Side-chain changes in a nanobody modelled against a Streptomyces transcriptional regulator

The starting design is a nanobody (VHH) that sits on a Streptomyces transcriptional regulator mainly through its CDR2 loop. All structures and outcomes described here come from model predictions, not measurements.

Target sequence: MTEHQAVLVEAFLQPTRLKIVALLSGCASAQFRSVRDRLELSDSLLSKHVAGLRKEGLVAVHKSFVGGLPHTWLSLTCTGRTAFAGHVAALQKMAADVVWPEDKPATDSAP

Starting nanobody: QVQLQESGGGLVQAGGSLRLSCATSTHIFSFYIMAWFRQAPGKEREFVAVLHIRVNVTDYANSVKNRFTISRDNAKNTVYLQMNSLKPEDTAVYYCAASDRGDGPRDPEAYDNWGQGTQVTVSS

The two are predicted to dock like this:
Amino acid sequence: MTEHQAVLVEAFLQPTRLKIVALLSGCASAQFRSVRDRLELSDSLLSKHVAGLRKEGLVAVHKSFVGGLPHTWLSLTCTGRTAFAGHVAALQKMAADVVWPEDKPATDSAP
Amino acid sequence: QVQLQESGGGLVQAGGSLRLSCATSTHIFSFYIMAWFRQAPGKEREFVAVLHIRVNVTDYANSVKNRFTISRDNAKNTVYLQMNSLKPEDTAVYYCAASDRGDGPRDPEAYDNWGQGTQVTVSS
């Protein structure tokens, strides 16, 4: 069983890396070029972020050939999915914990 | 030049508990993963547990889930393996390992730093 805590993940504090991981969390895998095009990145910039995420153990890279042409596939590892869930949970907890005191002594449950 | 030093092994009755320690000679955040492996006589070294240091994620072999817990103390640069409900089949030499990469955490070849091992013997 993979365990996580609701803690922010430093790798995901970089917005481009967070966007990559968020995209990959919604699918089993995605082509490098599809991620590149959707995030409007250059090959070199996407490759750099993917290399960092792979070194962290958060993203896996798989290569295949379709019709004799090479394709690079990106996927979130089990560790990456757990870390992303923890990061999201931490953000949700932070947002929920921000209860601005009004006039009061009583708890206000209104949005 | 990184050194890993295990301690806490020994002889224990089945159903008992032990806590293994692995001290590192460098700051724990130098590594992406730290793990425990074990090797019984005549068997290959097998994965037990891993801690992904930078993302604070743990994973366990199915055979030890809910009985073993990997944890750390950052100030002491030490990783622990709490082993509860020990069985005779847990008898092995336990090795601490560390890597400056986070991919392939269950594969012994992913790790470039190893301790010398500590013997755990569980009597029935």
């Amino acid at each position: 069983m993979t365990e996580h805590q609701a803690v922010l993940v430093e790798a995901f504090l970089q917005p481009t890396r967070l966007k990559i991981v968020a995209l990959l969390s919604g699918c089993a895998s995605a082509q490098f070029r599809s991620v590149r095009d959707r995030l409007e990145l250059s090959d070199s910039l996407l490759s750099k972020h993917v290399a960092g995420l792979r070194k962290e153990g958060l993203v896996a890279v798989h290569k295949s050939f379709v019709g004799g042409l090479p394709h690079t596939w990106l996927s979130l590892t089990c560790t990456g999915r757990t870390a992303f869930a923890g990061h999201v949970a931490a953000l949700q907890k932070m947002a929920a914990d921000v209860v601005w005191p009004e006039d009061k002594p009583a708890t206000d449950s209104a949005p | 030049q990184v050194q890993l030093q295990e301690s806490g092994g020994g002889l224990v009755q089945a159903g008992g508990s032990l806590r293994l320690s692995c001290a590192t000679s460098t700051h724990i955040f130098s590594f992406y993963i730290m793990a425990w492996f074990r090797q019984a006589p005549g068997k290959e070294r097998e994965f037990v547990a891993v801690l992904h240091i930078r993302v604070n994620v743990t994973d366990y072999a199915n055979s030890v889930k809910n009985r073993f817990t990997i944890s750390r103390d950052n100030a002491k640069n030490t990783v622990y393996l709490q082993m509860n409900s020990l069985k005779p089949e847990d008898t092995a030499v336990y090795y601490c390992a560390a890597s400056d990469r986070g991919d392939g955490p269950r594969d012994p070849e992913a790790y470039d730093n190893w301790g010398q091992g500590t013997q755990v013997t569980v009597s029935s």

Numbering runs sequentially along each chain rather than by an antibody scheme. In CDR2, T58 pairs backbone to backbone with E3 in the target's N-terminal tail, N56 hydrogen-bonds to target Q5, and V55 rests on target V9 and L58. Binder V57 lies against target helix residues T79, T82 and A83, while binder H52 hydrogen-bonds to that T79. At the end of another target helix, Y32 of CDR1 covers K55 and E56, and G102 of CDR3 makes a backbone hydrogen bond with K55. Framework K65 touches target M1. Each trial alters the working design, the best so far, and is compared with it.

Trial 1. Changing G to E at position 102 gives a much poorer predicted binder. The glycine brings CDR3 into backbone contact with target K55, and with glutamate the model finds no reliable placement. So close an approach may leave little room for a side chain.

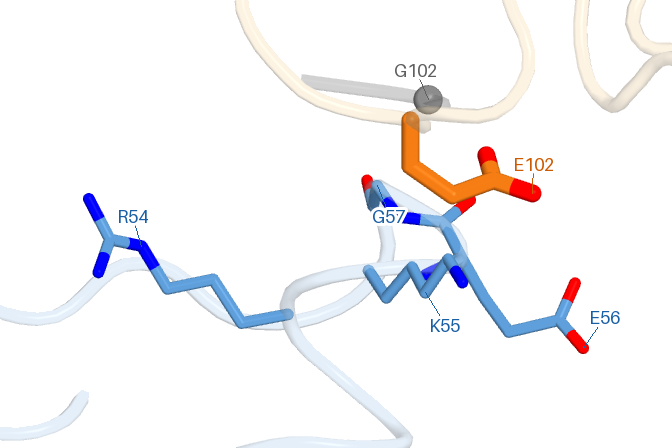
G to E at 102, overlaid on the earlier pose near target R54, K55, E56 and G57, with the old side chain gray, the new one orange and target residues blue. Here and below, any dashes link polar atoms that lie close in one sampled model; the description keeps to bonds found in a majority of the models.

Trial 2. With R to G at position 54, the nanobody is far less likely to bind, by the model. This CDR2 arginine only grazes target E56, yet the pose becomes uncertain without it. That contact hardly explains the loss; glycine may loosen the loop or remove a useful charge.

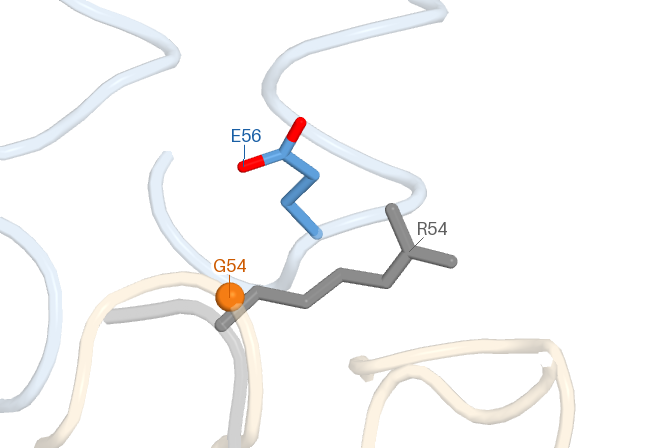
R to G at binder position 54, beside target E56.

Trial 3. The change of T to W at position 58 outperforms the starting design in silico. Tryptophan keeps the backbone pairing with target E3, adds another hydrogen bond to it, and lies along target E3, H4 and Q5. Its broad ring plausibly gives the tail a surface to settle on. Binder V55 also gains contact with target A83, and binder R101 with target K55. This becomes the working design.

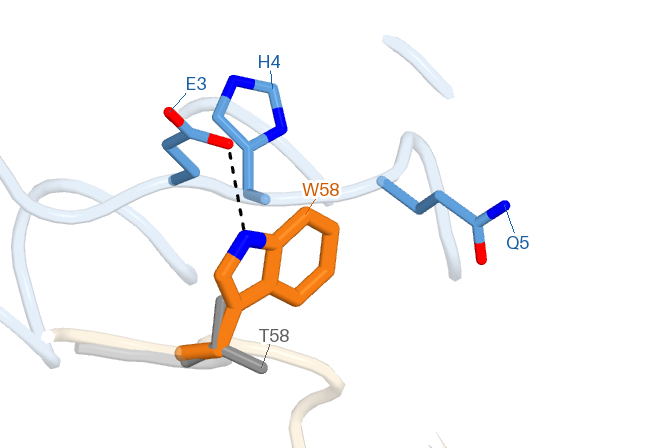
T to W at 58, with target E3, H4 and Q5.

Trial 4. A variant with G to Y at position 102 is expected to be a much weaker binder. No dependable pose replaces the one holding the backbone bond to target K55. Since a neutral ring fares like glutamate, charge alone is unlikely to be the problem.

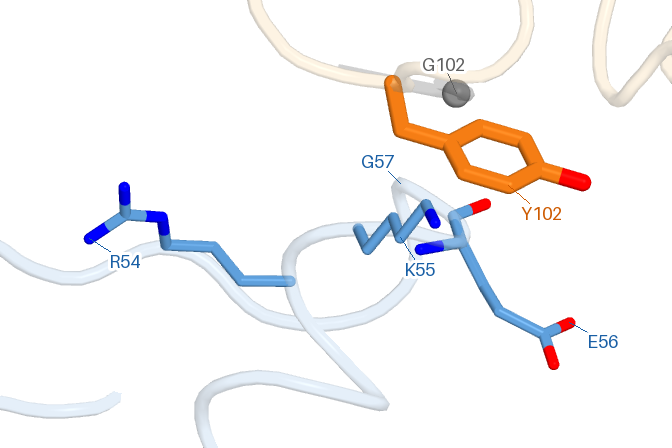
G to Y at 102, overlaid on the earlier pose near target K55, E56 and G57.

Trial 5. Changing R to L at position 101 yields a poorer predicted binder. The CDR3 arginine lies against target K55, whereas the leucine variant has no well-defined pose. A long chain with a polar tip may suit this charged surface better than a branched hydrocarbon.

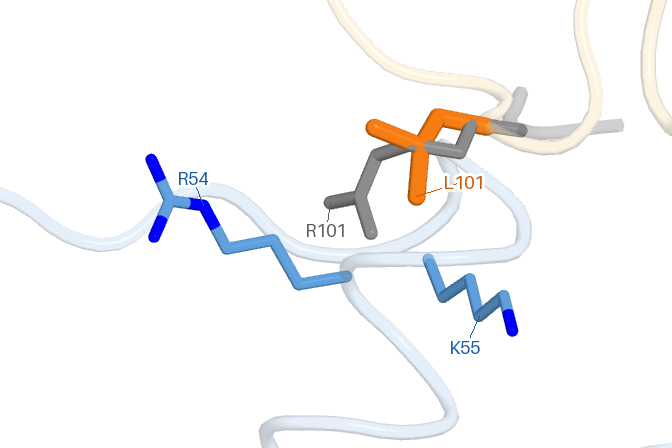
R to L at 101, near target R54 and K55.

Trial 6. Together, Y to A at position 32, W to T at position 58 and D to S at position 100 leave the nanobody about as likely to bind, by the model. Threonine has no lasting hold on the tail, and binder V55 loses target A83. Alanine largely withdraws from target K55 and E56, while serine, like aspartate, only brushes that lysine. Binder R54 gains a salt bridge to target E56, so gains and losses may cancel. None of the changes is kept.

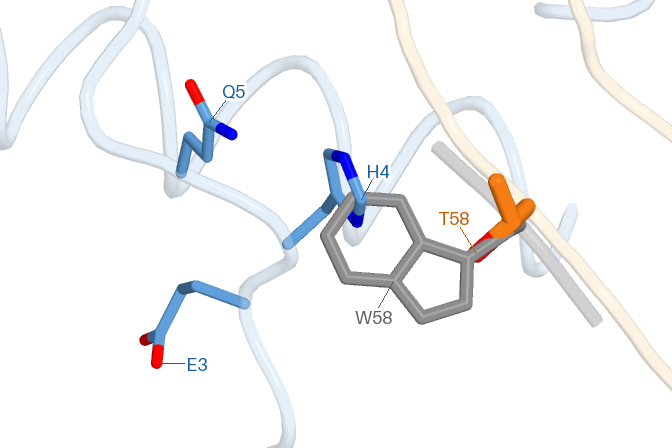
W to T at 58, with target E3, H4 and Q5.

Trial 7. On its own, Y to A at position 32 makes a better predicted binder. Most of the ring's contact with target K55 and E56 disappears, but the salt bridge from binder R54 to target E56 forms again. The tyrosine may have been obstructing this charge pair, and the benefit may have offset the loss of tryptophan in trial 6. A32 is carried forward.

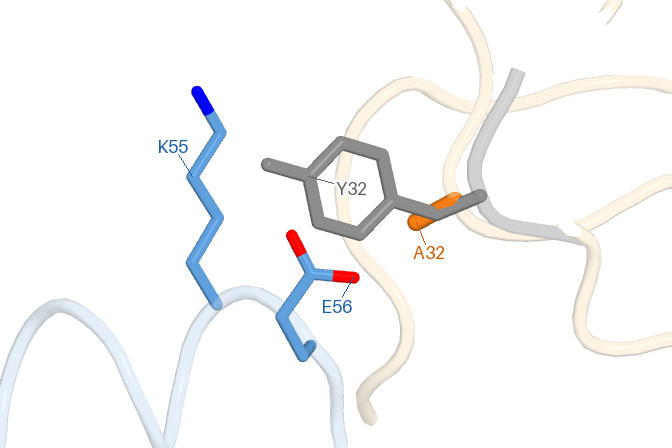
Y to A at 32, near target K55 and E56.

Trial 8. With N to H at position 56, the design is expected to be a stronger binder. Both residues rest on target V7, but the hydrogen bond to target Q5 now runs between the two backbones. Alongside the bond from binder W58 to target E3, this suggests a firmer, strand-like pairing with the tail. H56 joins the working design.

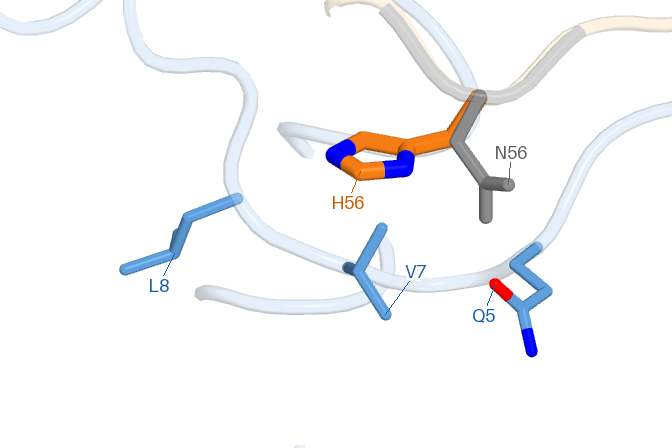
N to H at 56, with target Q5, V7 and L8.

Trial 9. The combination of F to R at position 29, D to E at position 103 and G to K at position 104 outperforms the working design in silico. The aspartate only skims target R54, K55 and G57, while glutamate, one carbon longer, lies against that arginine and forms a salt bridge. Positions 29 and 104 make no persistent target contact before or after. The bridge is a plausible cause, though no change is isolated. All three are kept.

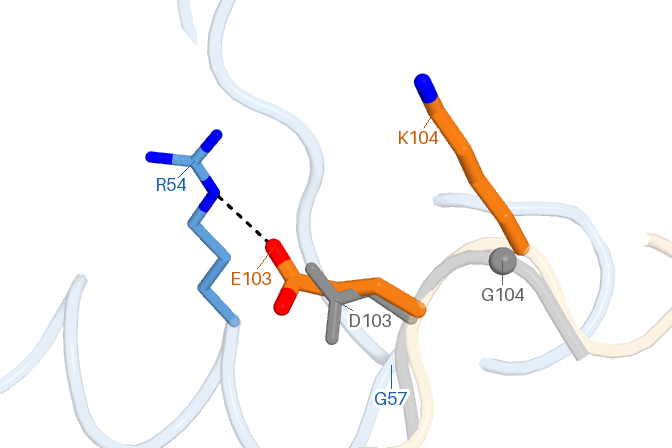
D to E at 103 and G to K at 104, near target R54 and G57.

Trial 10. Changing V to K at position 55 makes the nanobody far less likely to bind, by the model. Valine sits on the hydrophobic target residues V9 and L58, and lysine leaves the pose unresolved. Placing a long, charged side chain in that nonpolar patch is probably costly.

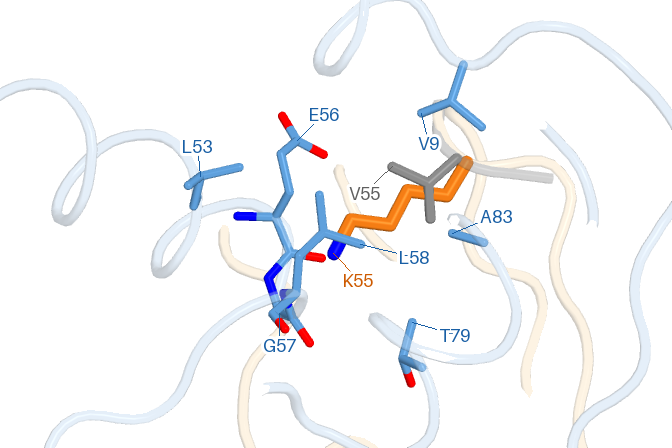
V to K at binder position 55, overlaid on the earlier pose near target V9, L58 and A83.

Trial 11. Combining W to N at position 58, D to Q at position 100 and G to Y at position 102 produces a much poorer predicted binder. Asparagine scarcely reaches target Q5, and glutamine loses the faint contact with target K55. Tyrosine leans on target E56 and G57 instead of bonding to the K55 backbone. Binder H56 loses its backbone bond to target Q5, and binder V57 and D59 leave target T2. Both loops are disturbed, although tyrosine alone was already very damaging in trial 4.

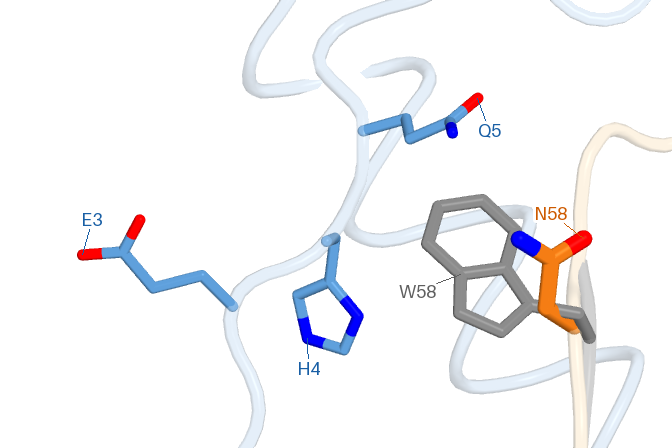
W to N at 58, with target E3, H4 and Q5.

Trial 12. The change of V to I at position 57 underperforms in silico. Isoleucine retains valine's contacts with target T2, T79, T82 and A83 and adds target H4, but binder H56 loses its backbone bond to target Q5. The extra carbon may nudge the tail out of alignment.

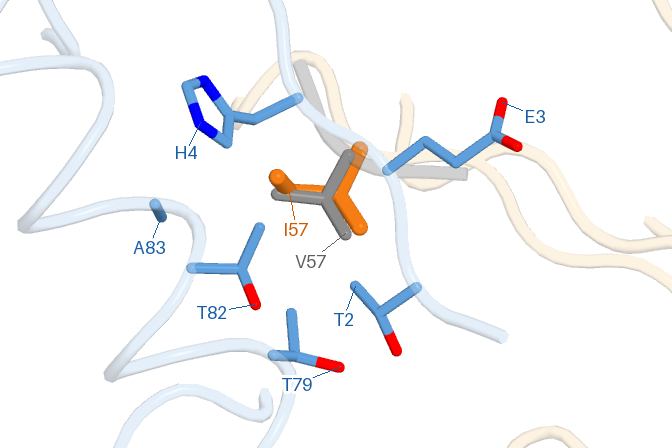
V to I at 57, among target T2, H4, T79, T82 and A83.

Trial 13. A design with H to E at position 52, D to N at position 59 and E to T at position 103 is expected to be a much weaker binder. The original residues engage target T79, T2 and R54, respectively, and the variant cannot be placed reliably. Threonine cannot form the salt bridge, but the loss cannot be assigned to one change.

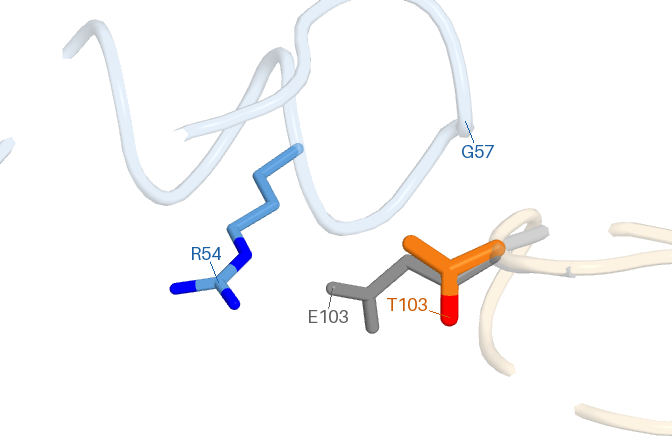
E to T at 103, overlaid on the earlier pose near target R54 and G57.

Trial 14. Changing A to G at position 32, R to G at position 54 and D to E at position 59 underperforms by a wide margin in silico. The old side chains graze target K55 and E56, bridge to target E56 and touch target T2, respectively; the new pose is uncertain. Losing the arginine may be enough, given trial 2.

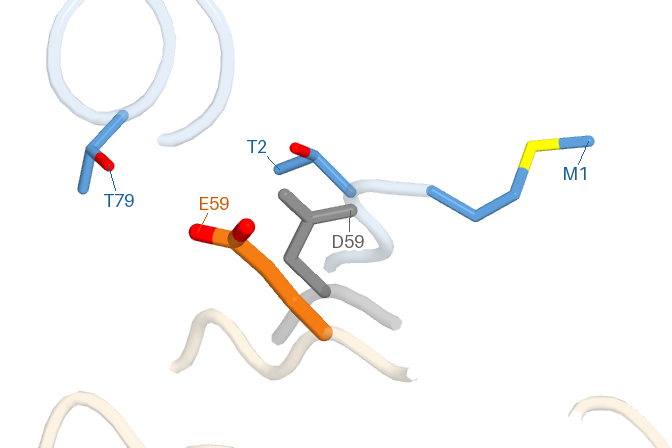
D to E at 59, near target M1, T2 and T79.

Trial 15. With G to S at position 102, the nanobody is a far poorer predicted binder. Serine keeps the backbone bond to target K55 and adds hydrogen bonds to the backbone of target E56 and G57. However, binder R101 no longer packs against target K55, nor binder E103 against target R54. With small, acidic and aromatic replacements all faring badly, CDR3 probably depends on glycine's compactness or backbone freedom.

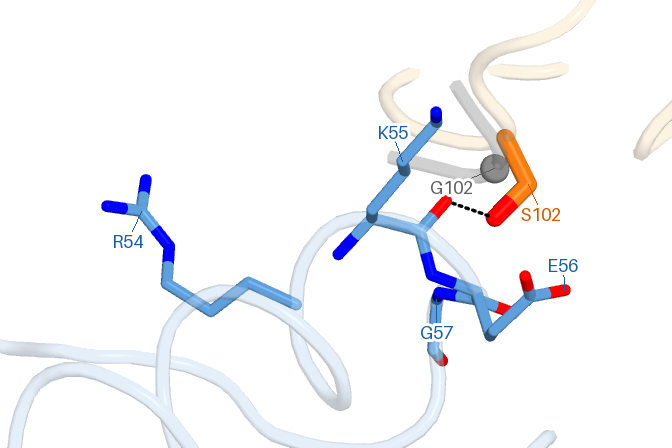
G to S at 102, with target R54, K55, E56 and G57.

Trial 16. Together, V to G at position 57, W to Y at position 58 and D to S at position 59 make the design less likely to bind, by the model. Glycine gives up target T2, T79, T82 and A83, tyrosine only brushes target M1 and Q5, and serine leaves target T2. Binder H56 also loses its backbone bond to target Q5. The tail appears largely released, with each change's share unknown.

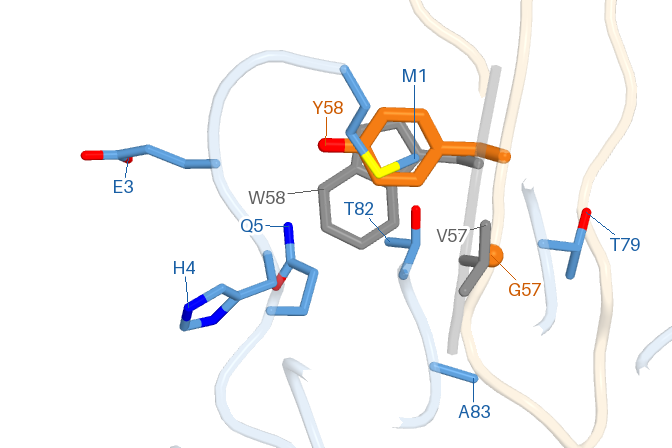
W to Y at 58 and V to G at 57, near target E3, H4, Q5, T79, T82 and A83.

Trial 17. Changing D to Q at position 59 gives a comparable predicted binder. Glutamine still touches target T2 and adds a hydrogen bond to target T79, while binder V57 loses target T2. The negative charge seems dispensable, but with no net gain D59 stays.

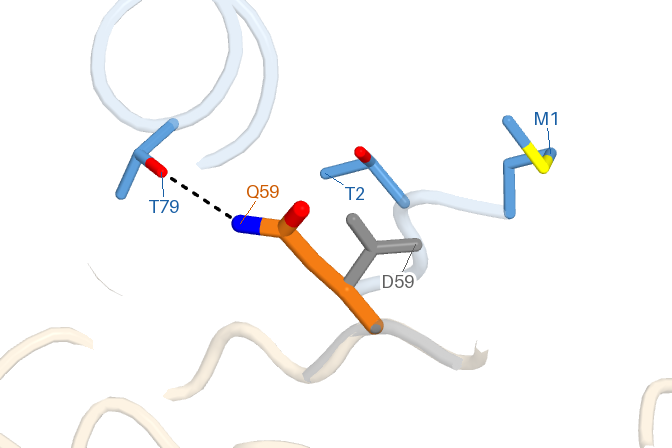
D to Q at 59, with target M1, T2 and T79.

Trial 18. The change of H to F at position 52 performs about equally in silico. Phenylalanine rests on target T79 without histidine's hydrogen bond, suggesting that a ring's packing suffices here. The working design keeps H52.

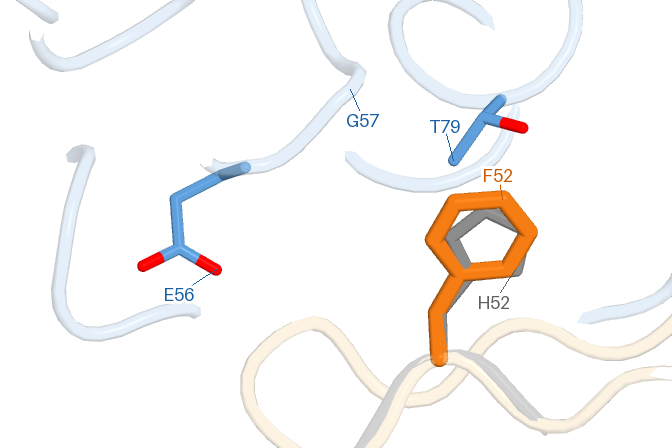
H to F at 52, near target E56, G57 and T79.

The best design overall comes from trial 9 and carries R29, A32, H56, W58, E103 and K104. It is expected to be a much stronger binder than the start, and its interface is modelled with confidence. There, framework K65 forms a salt bridge with target E3, and binder R101 remains on target K55 despite the like charge of target R54 nearby.

Final nanobody: QVQLQESGGGLVQAGGSLRLSCATSTHIRSFAIMAWFRQAPGKEREFVAVLHIRVHVWDYANSVKNRFTISRDNAKNTVYLQMNSLKPEDTAVYYCAASDRGEKPRDPEAYDNWGQGTQVTVSS

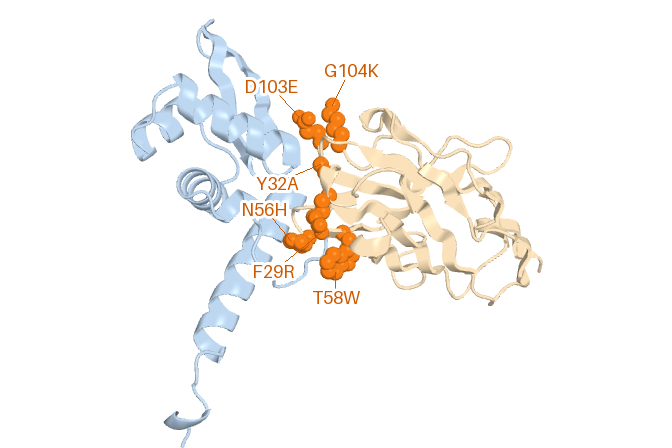
The final complex, with the target pale blue, the binder pale orange and side chains that differ from the start as orange spheres.

For this target, the predictions favor a CDR2 that pairs with the N-terminal tail, using histidine at 56 and tryptophan at 58 against target Q5 and E3. They favor valine at 55 for target V9 and L58, valine at 57 between the tail and the T79 helix, and a ring at 52; position 59 accepts aspartate or glutamine. At the charged helix end, they favor binder R54 facing target E56, a small residue at 32, arginine at 101 and glycine at 102. Glutamate at 103, opposite target R54, is supported only as part of a combined change. They argue against a side chain at 102, lysine at 55, glycine at 54, leucine at 101 and extra bulk at 57, especially where a new contact costs existing backbone pairing or neighboring packing.